# Editing a minibinder against an antibiotic biosynthesis monooxygenase

The target was an antibiotic biosynthesis monooxygenase from the Terrabacteria group.

Target sequence: MMVLARIRQGDEEQFEAAYAEVTAKVAGTPGHIRDELLRPTADDDRYILLSEWENTAAFLAWEDAPIHKQTTTPLRPYWAGAVERNIHEVAYSLKEI

Starting binder: SLASNMSNEDLLILFLVNQIADEEGIPMTSREAEEFVASLSPKQRKEYYKMAEELEDADDKGKSKKVLKKYGKIVAAALRRFLRLLRRRRKLNQ

Folding the sequences together gives this model.
Amino acid sequence: MMVLARIRQGDEEQFEAAYAEVTAKVAGTPGHIRDELLRPTADDDRYILLSEWENTAAFLAWEDAPIHKQTTTPLRPYWAGAVERNIHEVAYSLKEI
Amino acid sequence: SLASNMSNEDLLILFLVNQIADEEGIPMTSREAEEFVASLSPKQRKEYYKMAEELEDADDKGKSKKVLKKYGKIVAAALRRFLRLLRRRRKLNQ
């Protein structure tokens, strides 16, 4: 799952700190693998909140739970404009030695 | 900051206000948005919280634009009026 979001100008450092607190609360959720926050580069002006889950059903179960709203509400005021939400499955992964 | 001391209800209303300002093209500082939320009467807070809950649900699905269009003009009108009065008051105190 990924959320593509522009962050309100000047609030980027505060947002990154808030994200770290939020993601710590998601850890240990059934089916959760890991979370990553990607900063924009020259190609885009959006952050990516990347969340990996064992399957789509595990993610949707967490998303529908009351804890999801309670955990993520502190991040919502940081959005500049609307966010985009996408769910993808990993089709291929290569590990280097 | 004032955002770190706000209740989840206030944070959710702040989310609504920020999103409406962005959608309607209203320039506003974070401090001004917080002052608007703080200025709401108990009746207004109840109304705004209900709108904010609808926006929260849509935001989770990446579909907030429809909700923003639904409430945009009403909230924007209130927000513009507040900012006009707030900024005028600041000038009179100089």

Every structure and binding effect here was predicted by computer, not measured.

## Round 1: E56→W

Introducing E56→W gave essentially no shift in predicted binding. In the binder's third helix, E56 had lain against target K69, hydrogen-bonded to T73 and formed a salt bridge with R76. Tryptophan gave up the bridge but still touched all three, adding target H68 and a backbone hydrogen bond to R76. Binder E53 also paired with target K69, so gains may have offset the loss. The starting design remained the parent.

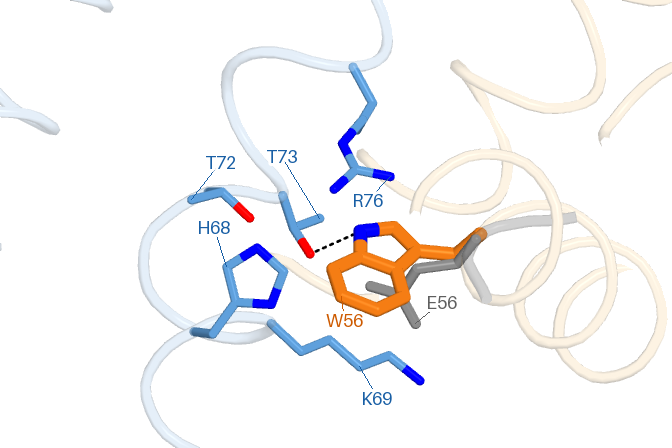
E56→W near target H68, K69, T73 and R76, with the old side chain gray, the new one orange and target residues blue. Here and below, any dashes link polar atoms that lie close in one sampled model; the description keeps to bonds found in a majority of the models.

## Round 2: L14→F, Q19→A, E56→D

As a result of L14→F, Q19→A and E56→D, much predicted affinity was lost. In the first helix, binder L14 had rested on target P77, and binder Q19 had hydrogen-bonded to the target backbone at W79 and G81. Alanine's side chain cannot make those bonds, but the variant could not be placed reliably, and no single edit could be blamed.

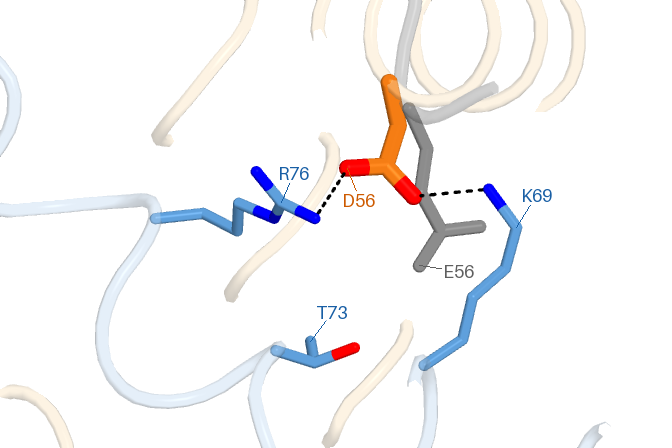
E56→D beside target K69, T73 and R76.

## Round 3: L12→A, E56→D, D60→G

For L12→A, E56→D and D60→G, the computed effect was strongly unfavorable. All three shortened interface side chains: binder L12 had touched target T73, and both acids had paired with target R76. Trimming them together plausibly removed too much support, though no dependable complex emerged to confirm it.

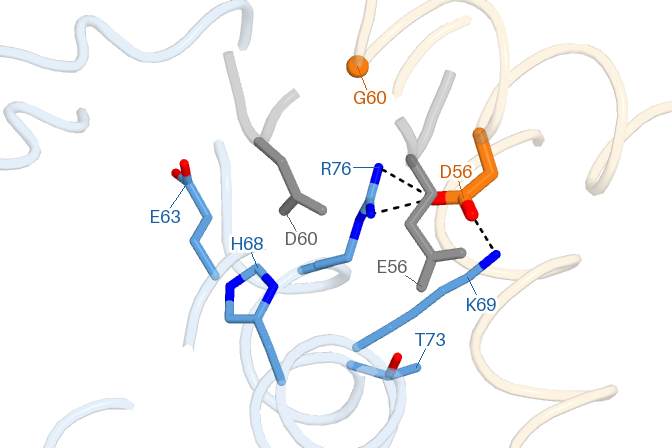
E56→D and D60→G with target H68, K69, T73 and R76.

## Round 4: Q19→T, D22→R, D59→Y

The Q19→T, D22→R, D59→Y variant was dropped, as it was predicted to bind far worse. Binder D22 and D59 had formed salt bridges with target R8 and R76, respectively. Both acids were now gone, and the new arginine may have repelled target R8. With the binding mode uncertain, that remained a guess.

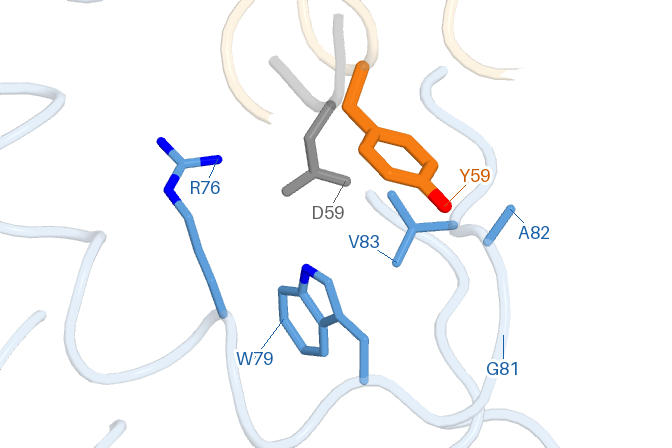
D59→Y laid onto the parent's pose, near target R76, W79 and V83.

## Round 5: F15→A

F15→A, when placed in the parent, shifted predicted binding strongly for the better. The first-helix phenylalanine had lain against target R76, P77 and W79, whereas alanine touched only R76. Its neighbors gained, however: binder N18 hydrogen-bonded to target R8, and binder Q19 settled against target W79. Binder D22 switched its salt bridge from target R8 to R6, and binder D59 lost its bridge to target R76.

The bulky ring may have kept the helix from seating well, despite its own contacts. This variant became the parent.

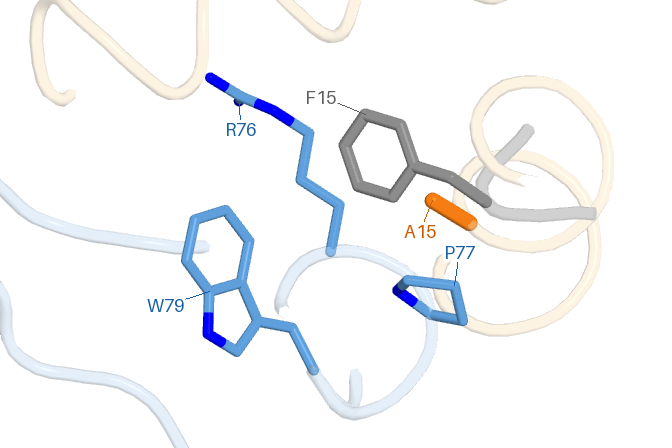
F15→A facing target R76, P77 and W79.

## Round 6: D59→E

The predicted binding call for D59→E was a large loss. In the third helix, D59 had rested on target V83. The longer glutamate reached target W79 and formed a salt bridge with R76. Meanwhile, binder Q19 and D22 lost their hydrogen bonds to the target G81 backbone, and binder K61 lost its bridge to target E63. The new pairing apparently cost more than it returned.

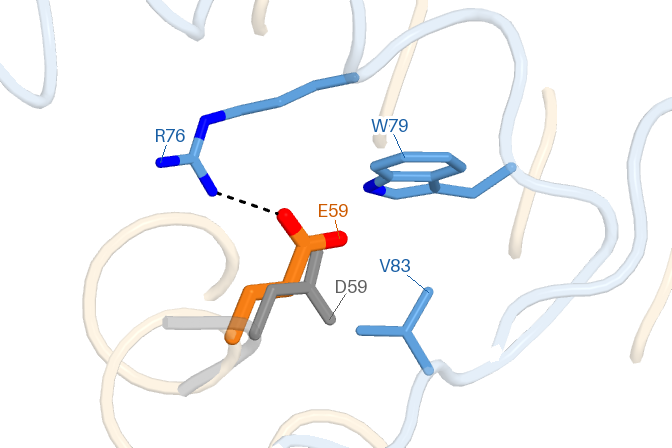
D59→E among target R76, W79 and V83.

## Round 7: L11→F, S30→Q, D57→F

Introducing L11→F, S30→Q and D57→F brought a steep decline in modelled binding. Binder L11 had covered target T73 and P77, binder S30 had hydrogen-bonded to target D11, and binder D57 had paired with target K69. Added bulk or lost polar pairing could have been responsible, but there was no trustworthy structure to inspect.

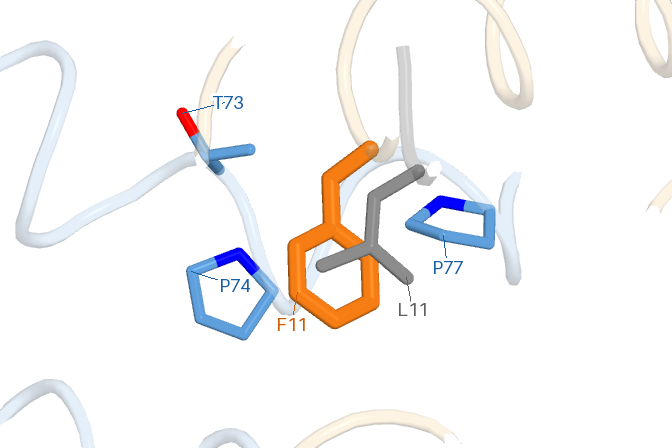
L11→F near target T73, P74 and P77.

## Round 8: A3→M

As a result of A3→M, predicted affinity was neither gained nor lost. In the binder's N-terminal loop, alanine had touched target P74, while methionine lay against P77 and Y78 instead. Swapping contacts in a probably flexible segment seemed to matter little, and the edit was not kept.

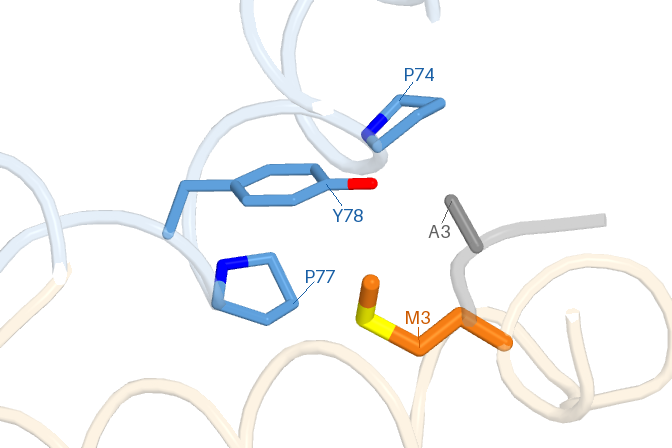
A3→M with target P74, P77 and Y78.

## Round 9: S64→L

For S64→L, the modelled effect was very unfavorable. This fourth-helix serine had hydrogen-bonded to the backbone of target V83. Leucine, lacking a hydroxyl, leaned on target A82, and the binder shifted position. Some new contacts formed, but binder L11 left target P77 and binder D22 lost target R6. The small polar side chain may have helped align the whole interface.

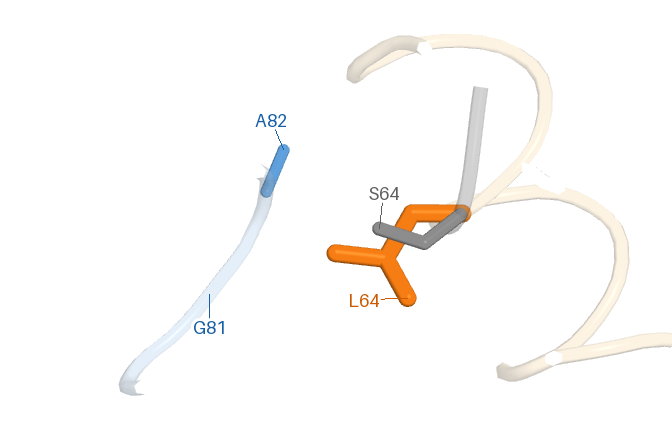
S64→L near target G81 and A82, with the old binder laid onto the new pose.

## Round 10: L11→F, L14→R, S30→L

The L11→F, L14→R, S30→L variant was discarded for much weaker predicted binding. Binder F11 covered target T73, P74 and P77, and binder R14 still touched that last proline. Binder L30 met target D11 and Y78 without serine's hydrogen bond, and binder N18 lost its bond to target R8. Putting a charge against proline and a hydrocarbon against aspartate may both have hurt, but the effects were not separable.

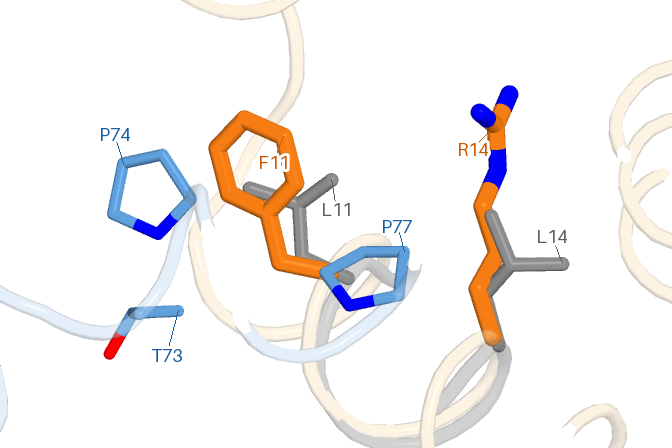
L11→F and L14→R over target T73, P74 and P77.

## Round 11: K65→I

K65→I, when placed in the parent, shifted computed binding sharply for the worse. Both side chains touched target A82 from the fourth helix, so the local contact did not explain it. The cost may have arisen in the third helix, where binder D57 lost its bridge to target K69, and binder D59 and D60 lost their packing against target V83 and H68, respectively.

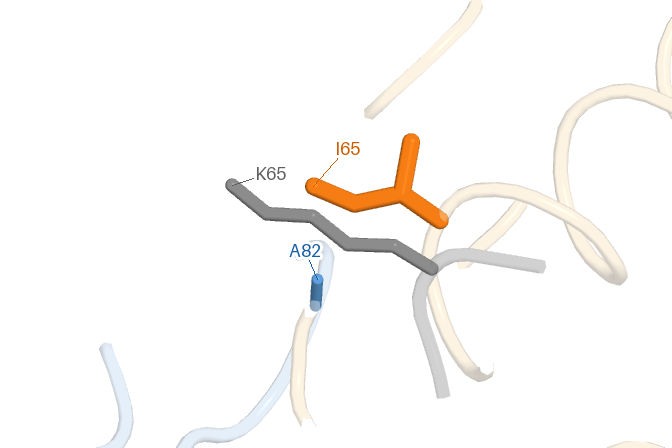
K65→I next to target A82.

## Round 12: Q19→L

The computed call for Q19→L was a heavy loss. Glutamine had lain against target W79 and G81 while hydrogen-bonding to the G81 backbone. Leucine offers similar bulk without the amide, and the variant found no convincing placement. This suggested that the site needed a polar partner for the target's backbone.

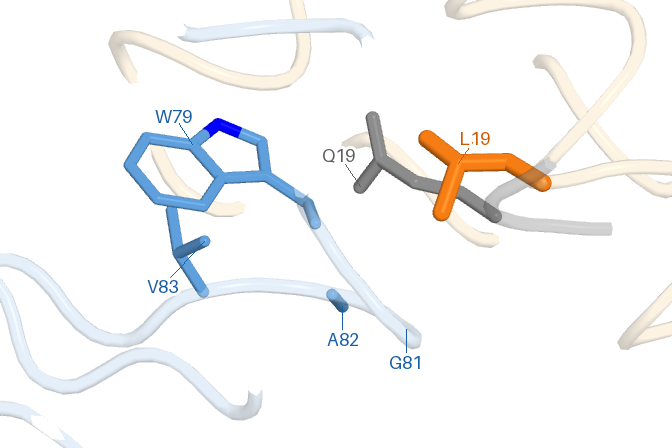
Q19→L alongside target W79, G81, A82 and V83.

## Round 13: M28→H, E56→A, A77→P

Introducing M28→H, E56→A and A77→P gave an improvement in predicted binding. In a binder loop, M28 had bonded to target R8 through its backbone, whereas histidine both hydrogen-bonded to R8 and packed against it. Binder A56 traded the salt bridge with target R76 for a backbone hydrogen bond. Binder position 77, in the fourth helix, had no lasting target contact before or after.

Elsewhere, binder A15 reached target P77, and binder D60 gained a hydrogen bond to target H68 while losing a bridge to K69. No edit could be credited alone, and all three went into the new parent.

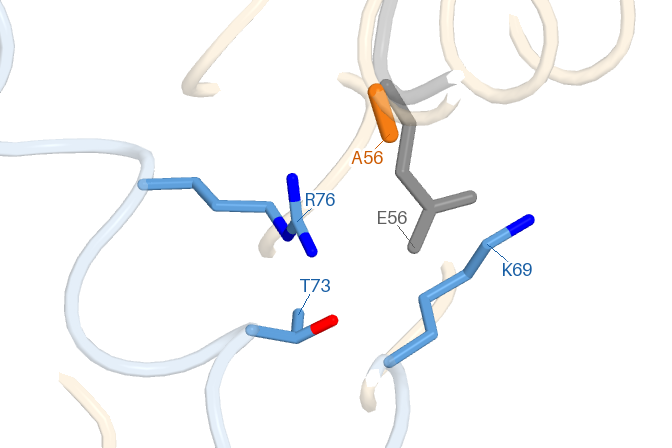
E56→A beside target K69, T73 and R76.

## Round 14: S30→G, E53→M, D57→S

As a result of S30→G, E53→M and D57→S, expected affinity fell a long way. Glycine removed the second helix's hydrogen bond to target D11, and serine removed the salt bridge to target K69, although methionine now lay against that lysine. Binder A56 also came away from target R76. The added nonpolar contact apparently could not replace the lost polar ones.

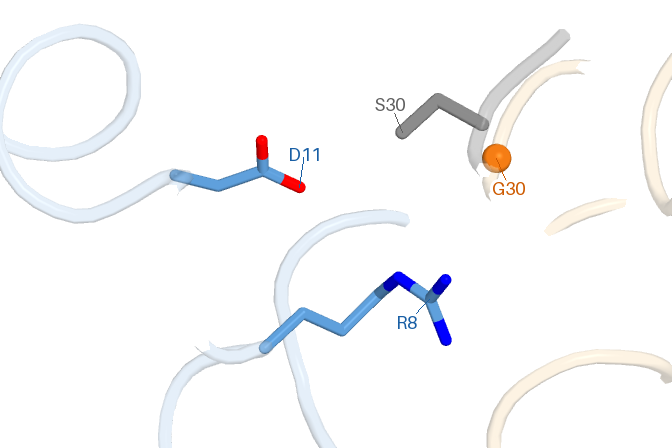
S30→G near target R8 and D11.

## Round 15: A3→M

For A3→M in the updated parent, the predicted effect was neutral. Alanine had only grazed target P74, and methionine made no persistent contact, again suggesting a peripheral position. The parent was unchanged.

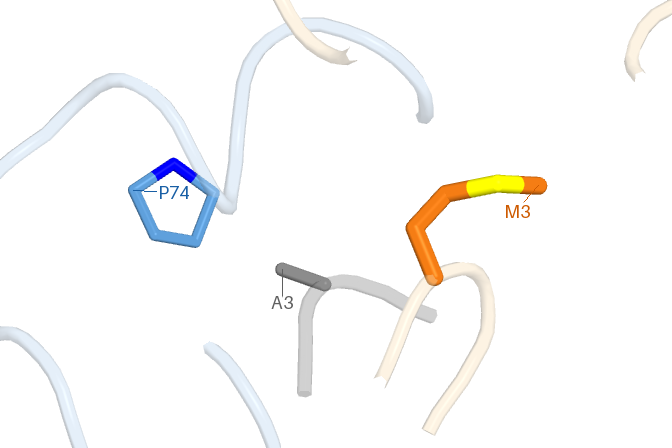
A3→M with target P74.

## Round 16: K61→A

The K61→A variant was dropped, with far poorer modelled binding. This third-helix lysine had formed salt bridges with target E63 and D64, despite sitting near the like-charged target R85. Alanine merely touched target E84, while binder L11 and A56 lost hold of target T73 and R76, respectively. Pairing with the acidic patch probably outweighed any repulsion.

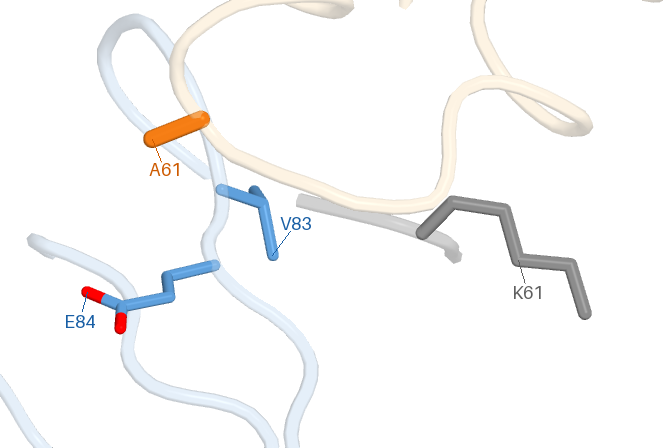
K61→A near target V83 and E84, with the old binder laid onto the new pose.

## Round 17: D59→E

D59→E, when placed in this parent, shifted predicted binding far downward. Glutamate kept aspartate's contacts with target W79 and V83 and added a bridge to R76. Yet binder N18, Q19 and D22 lost polar links to target R8, G81 and R6, respectively. As in round 6, an extra methylene on the third helix seemed to loosen the first.

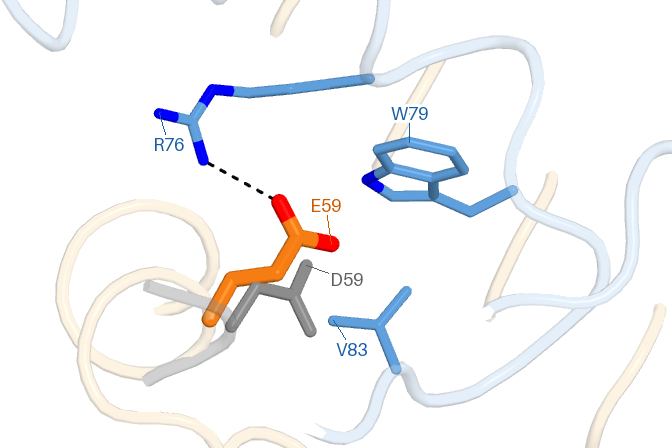
D59→E among target R76, W79 and V83.

## The resulting design

The best design came from round 13 and carried F15→A, M28→H, E56→A and A77→P. It was predicted to bind far better than the start, with a confidently modelled interface.

Final binder: SLASNMSNEDLLILALVNQIADEEGIPHTSREAEEFVASLSPKQRKEYYKMAEELADADDKGKSKKVLKKYGKIVAPALRRFLRLLRRRRKLNQ

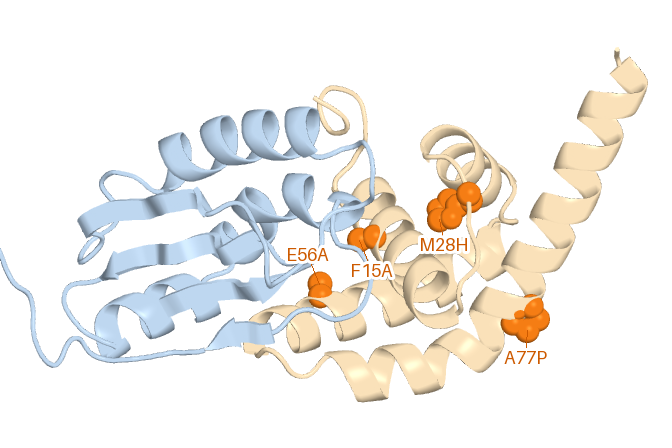
The final complex, with the target pale blue, the binder pale orange and side chains changed from the start as orange spheres.

## What this target wants

Along the binder's first helix, the predictions favored a small residue at 15, the only edit shown to help alone. Leucines at 11, 12 and 14 covered the target surface from T73 to P77, though their replacements were tested only in combinations.

Against the target's loops, the favored design was largely polar. Binder Q19 and S64 bonded to the target backbone at G81 and V83, and leucine fared badly at either position. Binder N18 and H28 engaged target R8, binder D22 paired with target R6, and binder S30 bonded to target D11.

On the third helix, the predictions favored matched charges: binder D57 with target K69, binder D60 with target R76, and binder K61 with target E63 and D64. Binder position 56 did not need its charge, and position 3 was indifferent to methionine.

The predictions argued against lengthening binder D59, removing the lysines at 61 or 65 as tried here, or replacing hydrogen-bonding side chains with greasy ones. Above all, they favored keeping the first and third helices seated together over adding any one attractive contact.